Designing a minibinder for a bacterial DUF2237 domain-containing protein

A loop phenylalanine, flanked by a methionine and a second phenylalanine, marks the binding site on this bacterial DUF2237 domain-containing protein. Other loops, a strand and a helix bearing charged residues make up most of the remaining site.

Target sequence: MTTATNVLGTPLAPCCTSPMTGFYRDGCCNTGAGDMGVHVVCAQMTPEFLAFTKAQGNDLSTPMPAFQFPGLKPGDRWCLCAPRWQEALEAGVAPPVILDATHASAVEHVSLADLKNYAL

Starting binder, 81 residues: QTAKEYLEEFVEKNGYSEEEREVFKMFRSFLESQVRRKLRKLGLEFDEEIFLRYFREAVEKSLRKHREKGEFLALLFRIVT

All structures and binding outcomes here are computed, not measured. The binder uses helices 2 and 4, both of which reach that phenylalanine, target F67. Every mutation is in the binder, and each mutant is compared with the parent sequence, the best design so far.

1. Problem: Would a mutant with E to D at position 19 and M to I at position 26 lose grip on the target? Solution: Yes, its predicted grip loosens, and the parent sequence stays. In helix 2, binder E19 rests against target M64 and A66 and hydrogen-bonds to the A66 backbone, while binder M26 touches target N58. The mutant cannot be placed reliably on the target, so its contacts cannot show which mutation is responsible.

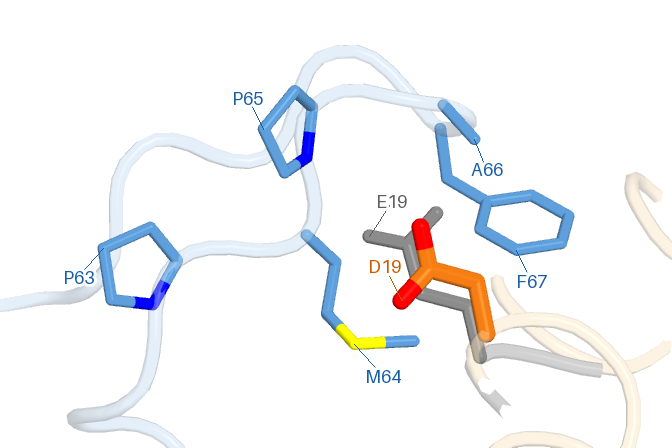
E to D at position 19, with the old side chain gray, the new one orange and target residues, including M64 and A66, blue. The close-ups each come from a single predicted structure, whose polar contacts are dashed; the text counts only contacts that most of the models share.

2. Problem: How does a mutant with E to K at position 22 and F to R at position 30 fare against the parent sequence? Solution: It is predicted to fare worse and is dropped. Binder K22 turns a like-charge encounter with target D59 into a salt bridge. However, binder R30 only grazes target M36, G37 and C81, which the phenylalanine covered, and hydrogen bonds to target R84 and E87 disappear. Putting a charge on this nonpolar patch probably costs more than the bridge repays.

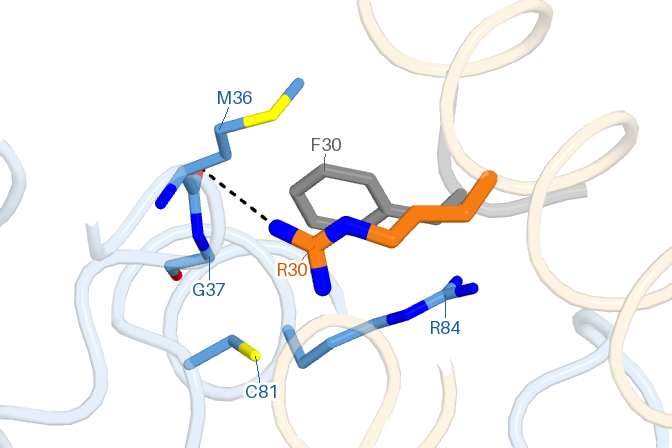
F to R at position 30, with target M36, G37, C81 and R84.

3. Problem: Is binding diminished by R to P at position 37? Solution: No, predicted binding is essentially undiminished, though the parent sequence stays. Binder R37, in helix 2, lies along target P83, Q86 and E87 and forms a salt bridge with target E90. Proline keeps none of these contacts, which suggests that they contribute little overall.

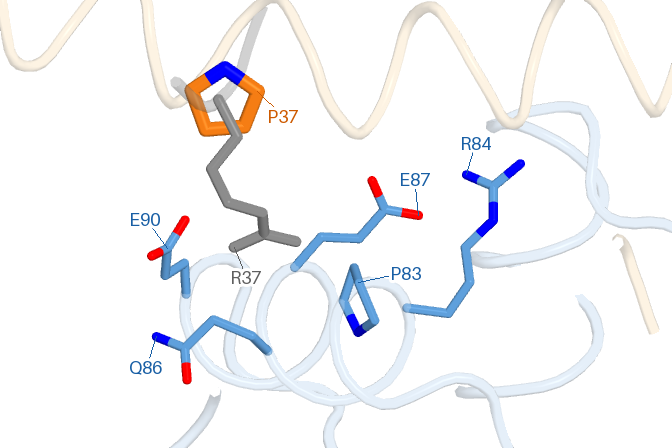
R to P at position 37, with target P83, Q86, E87 and E90.

4. Problem: What happens to binding with E to R at position 19 and R to Y at position 37? Solution: Predicted binding decreases, and neither mutation is kept. Binder R19 still touches target M64 but loses A66 and its backbone hydrogen bond. Binder Y37 keeps target Q86 and trades the E90 salt bridge for a hydrogen bond to the target H109 backbone. Either loss could contribute.

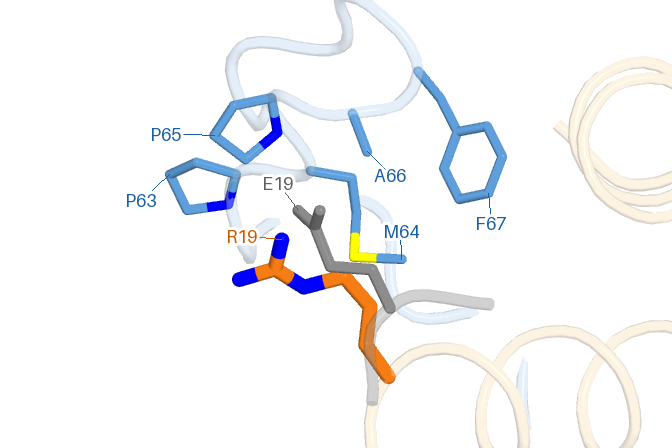
E to R at position 19, with target M64, A66 and F67.

5. Problem: Would T to Q at position 81 loosen the binder's grip? Solution: Yes, its modelled grip loosens, so threonine stays. Binder T81, at the chain's end, hydrogen-bonds to target R25 and leans on target L60. Glutamine keeps a backbone hydrogen bond to target W78 but moves its other contacts to target D59 and F69, while helix 2 loses contacts with target N58 and R84. The shorter side chain seems to fit better.

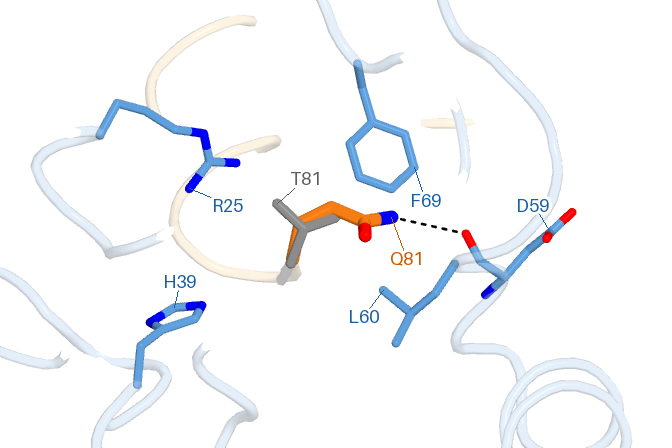
T to Q at position 81, with target R25, D59, L60 and F69.

6. Problem: How does E to R at position 19 fare on its own? Solution: It fares worse in the prediction and is discarded. The hydrogen bond to the target A66 backbone vanishes again, and binder E22 and M26 lose touch with target M64 and N58, respectively. Arginine probably cannot replace glutamate as a hydrogen-bond acceptor, which could also account for mutant 4.

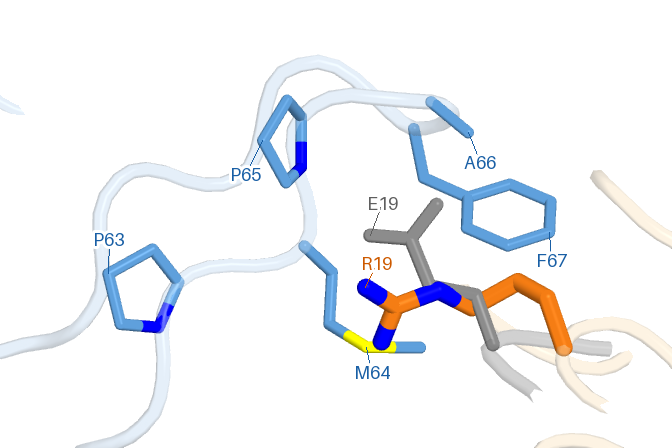
E to R at position 19, with the target loop from P63 to F67.

7. Problem: Is binding diminished by F to A at position 77 and R to Y at position 78? Solution: No, computed binding is about the same, and the parent sequence stands. In helix 4, binder A77 keeps target F67 but gives up M64 and F69. Binder Y78 preserves contacts with target F23, R25 and H39 and adds a hydrogen bond to target Q68. New packing by binder E20, V23 and F30 may help offset the missing ring.

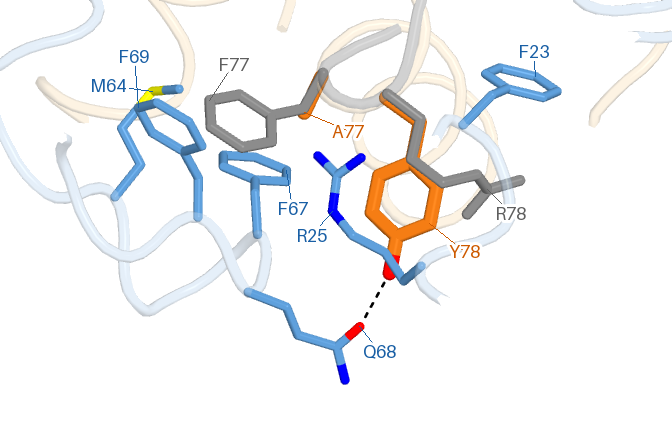
F to A at position 77 and R to Y at position 78, with target F23, R25, F67 and Q68.

8. Problem: Suppose F to T at position 77 and R to K at position 78 are introduced. What happens to binding? Solution: Predicted binding stays put, and neither is adopted. Binder T77 touches only target F67, while binder K78 still lies against target F23 and R25. Its hydrogen bond to target H39 uses the binder backbone, which may explain why different side chains serve here.

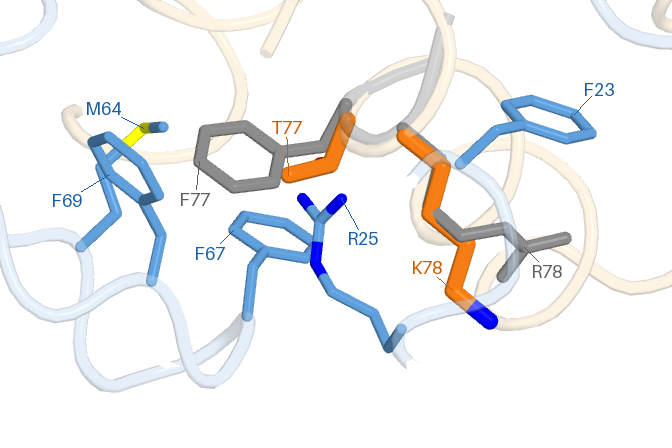
F to T at position 77 and R to K at position 78, with target F23, R25 and F67.

9. Problem: Would a mutant with L to N at position 31 and F to Y at position 77 lose grip? Solution: No, its expected grip is much the same, and the parent sequence remains. Binder L31 only brushes target M36, so asparagine has little contact to lose. Binder Y77 offers the same kind of aromatic face to target M64, F67 and F69.

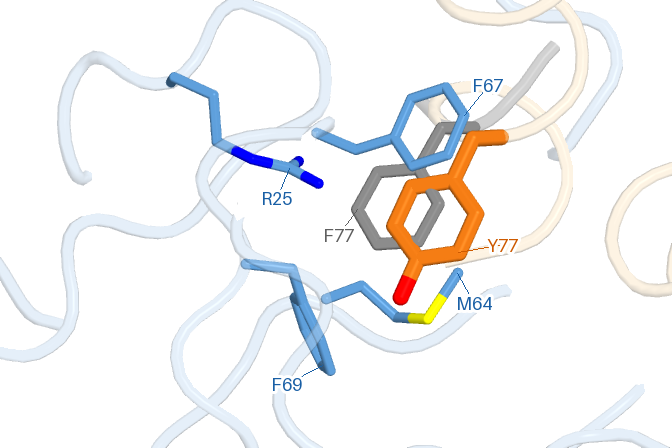
F to Y at position 77, with target M64, F67 and F69.

10. Problem: How does a mutant with E to T at position 22 and F to L at position 30 fare? Solution: It is predicted to fare better and becomes the parent sequence. Binder T22 keeps target M64 without holding a negative charge beside target D59. Binder L30 now packs only against target C81 but, unlike the earlier arginine, is nonpolar. Relief of repulsion or a better fit could explain the gain, as neither mutation is tested alone.

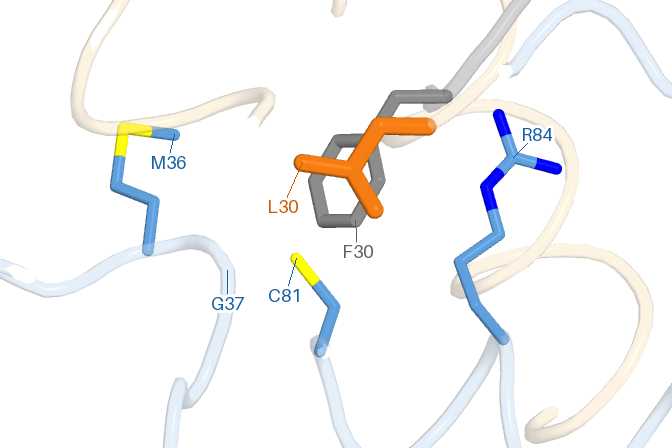
F to L at position 30, with target M36, G37, C81 and R84.

11. Problem: Is binding diminished by S to L at position 33? Solution: No, predicted binding is greatly enhanced, and the mutation is carried forward. Binder S33, in helix 2, offers a hydrogen bond to target E87, whereas leucine spreads across target P83, R84 and E87. A proline ring and the carbon stems of charged side chains can form a greasy surface, and covering it is probably worth more than the hydrogen bond.

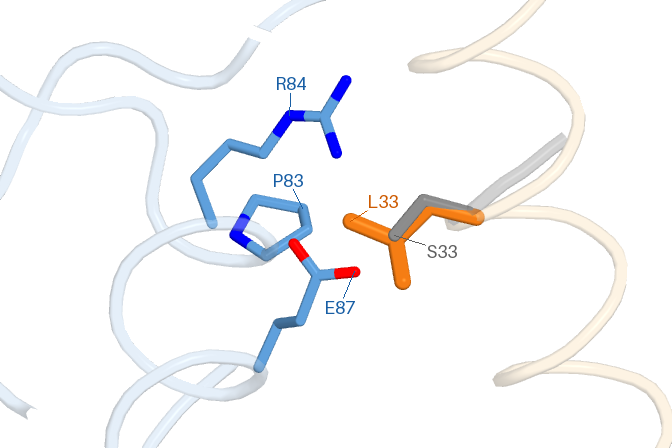
S to L at position 33, with target P83, R84 and E87.

12. Problem: What happens to binding with R to K at position 37 and F to V at position 77? Solution: Modelled binding holds steady, and the parent sequence is retained. Binder K37 leaves target Q86 and E90 to hydrogen-bond with the target H109 backbone. Binder V77 keeps only target F67, but binder V23 and T81 pick up target M64 and F69, respectively, perhaps compensating.

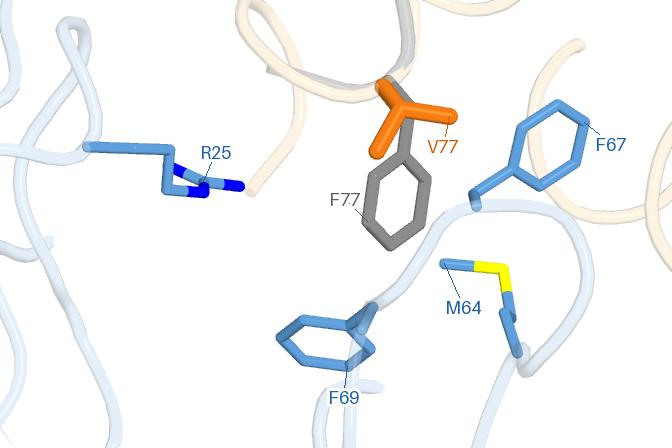
F to V at position 77, with target M64, F67 and F69.

13. Problem: Would A to I at position 58 and S to I at position 62 loosen the grip? Solution: No, the predicted grip tightens, and both join the parent sequence. These helix 3 positions go from no lasting target contact to a light touch on target M36. That hardly explains the gain, although the larger nonpolar side chains might brace the binder's fold.

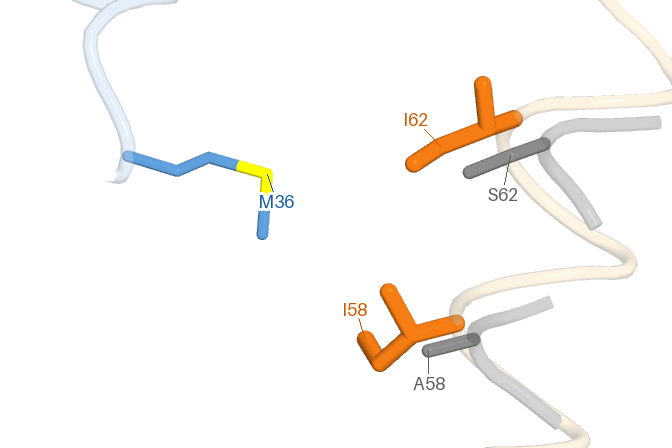
A to I at position 58 and S to I at position 62, with target M36.

14. Problem: How does a mutant with H to Y at position 66 and A to E at position 74 fare? Solution: It is predicted to fare about equally and is not kept. Binder loop position 66 makes no persistent target contact with either residue, and position 74 only skims target F67 in both forms, so the interface changes little.

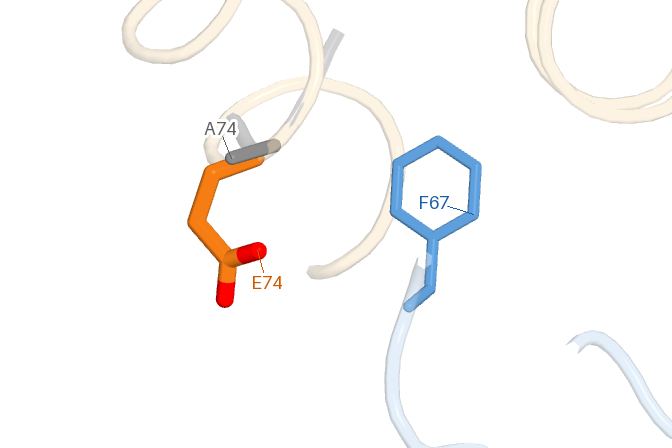
A to E at position 74, with target F67.

15. Problem: Is binding diminished by Q to M at position 34 and L to S at position 73? Solution: No, computed binding is about level, and the parent sequence stays. Binder M34 loses a hydrogen bond to the target M36 backbone but still meets target P83. Binder S73 still reaches target F67, and added packing by binder E20 and V23 may balance any loss.

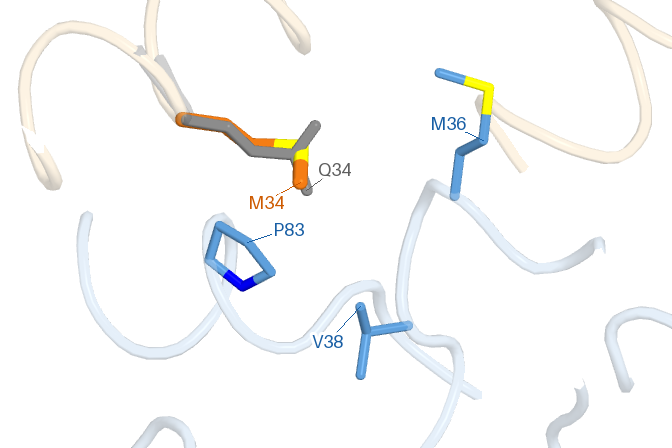
Q to M at position 34, with target M36, V38 and P83.

16. Problem: Suppose F to L at position 10 and F to H at position 77 are introduced. What happens to binding? Solution: Predicted binding stays about the same, and neither is carried forward. Binder position 10, in helix 1, has no stable target contact. The ring of binder H77, though more polar, still meets target M64, F67 and F69.

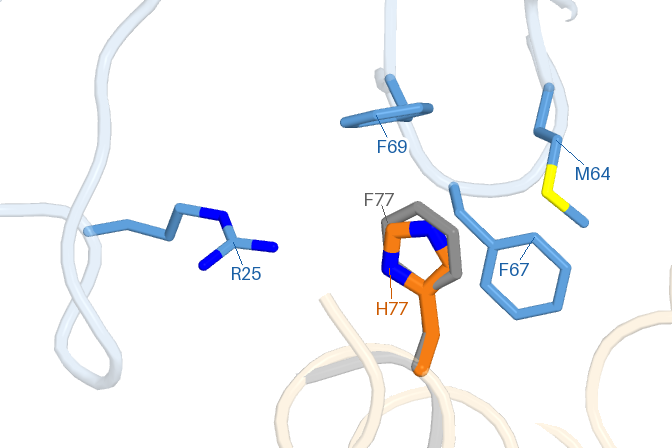
F to H at position 77, with target M64, F67 and F69.

17. Problem: Would a mutant with E to D at position 20 and M to L at position 26 lose grip? Solution: Yes, its computed grip loosens, and it is set aside. Binder D20 still grazes target F67, and binder L26 still rests on target N58, so the contacts offer no clear cause. Flexible methionine may suit this loop better than a branched side chain, but here, as in mutant 1, a second mutation clouds the comparison.

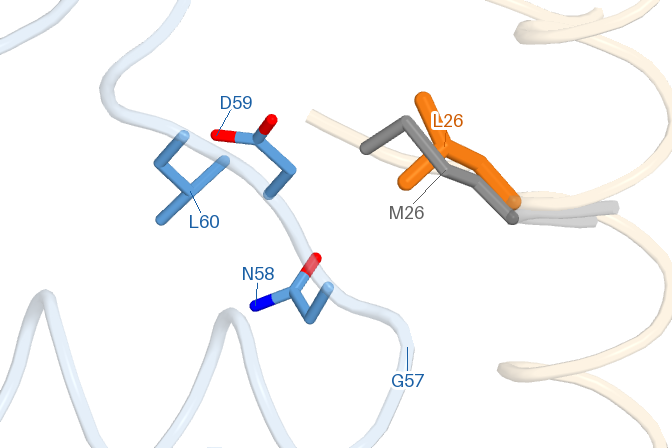
M to L at position 26, with target G57, N58, D59 and L60.

18. Problem: How does a mutant with L to V at position 7 and L to A at position 75 fare? Solution: It is predicted to fare better and becomes the parent sequence. Neither binder position, in helices 1 and 4, holds a steady target contact just before or after the change. The only new encounter brings binder R78 near the like-charged target R25, so the contacts leave the gain unexplained.

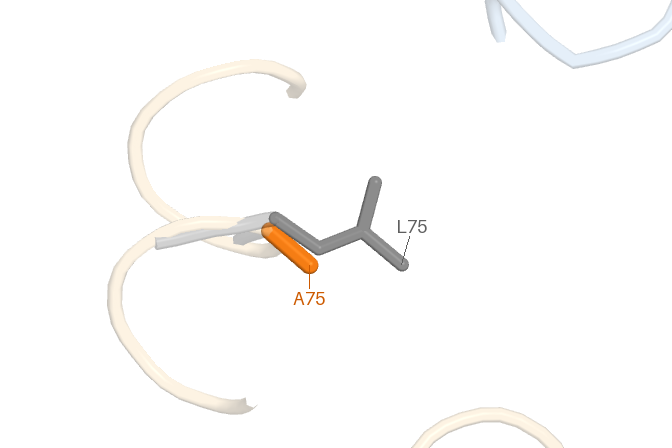
L to A at position 75, with no target residue close enough to be drawn.

19. Problem: Is binding diminished by L to I at position 33 and F to H at position 77? Solution: Yes, predicted binding is diminished, and the parent sequence stays. Binder I33 still touches target P83, R84 and E87, while binder H77 keeps target F67 and F69 but loses M64. Since histidine is tolerated in mutant 16, isoleucine's branch near the backbone may fit less well, although the lost contact could also matter.

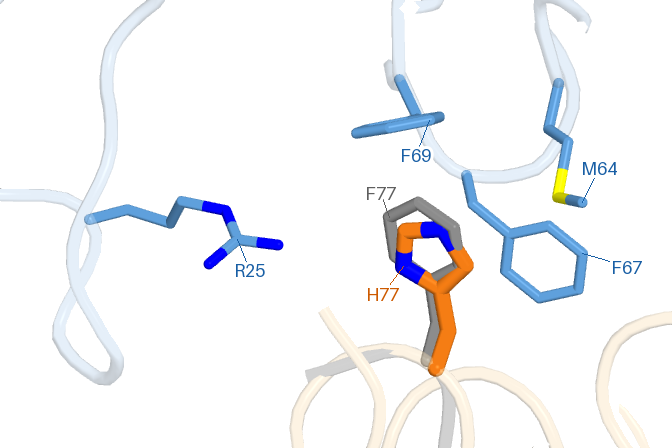
F to H at position 77, with target R25, M64, F67 and F69.

The best design overall is mutant 18, predicted to bind far better than the start, with a confidently modelled interface. Its new residues are V7, T22, L30, L33, I58, I62 and A75.

Final sequence: QTAKEYVEEFVEKNGYSEEERTVFKMFRSLLELQVRRKLRKLGLEFDEEIFLRYFREIVEKILRKHREKGEFLAALFRIVT

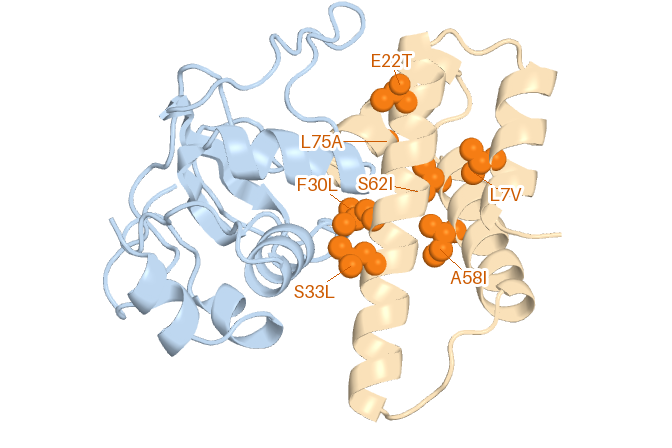
The final complex, with the target pale blue, the binder pale orange and side chains that differ from the start as orange spheres.

The predictions most clearly favor leucine at binder position 33, covering target P83, R84 and E87. Elsewhere on helix 2, they favor neutral T22 paired with nonpolar L30 against target C81, glutamate at position 19 to bond with the target A66 backbone and, less certainly, methionine at position 26. At the tail, they favor compact, polar T81 beside target R25 and L60, while the backbone of binder residues 78 and 79 holds target H39. The binder pairs I58 with I62 and V7 with A75 also help, for uncertain reasons.

Binder positions 37, 77 and 78 look well connected, yet accept several replacements without predicted gain or loss. The predictions argue against arginine at position 19 and glutamine at position 81 and, from paired mutations only, against arginine at position 30, branched residues at position 26 and isoleucine at position 33.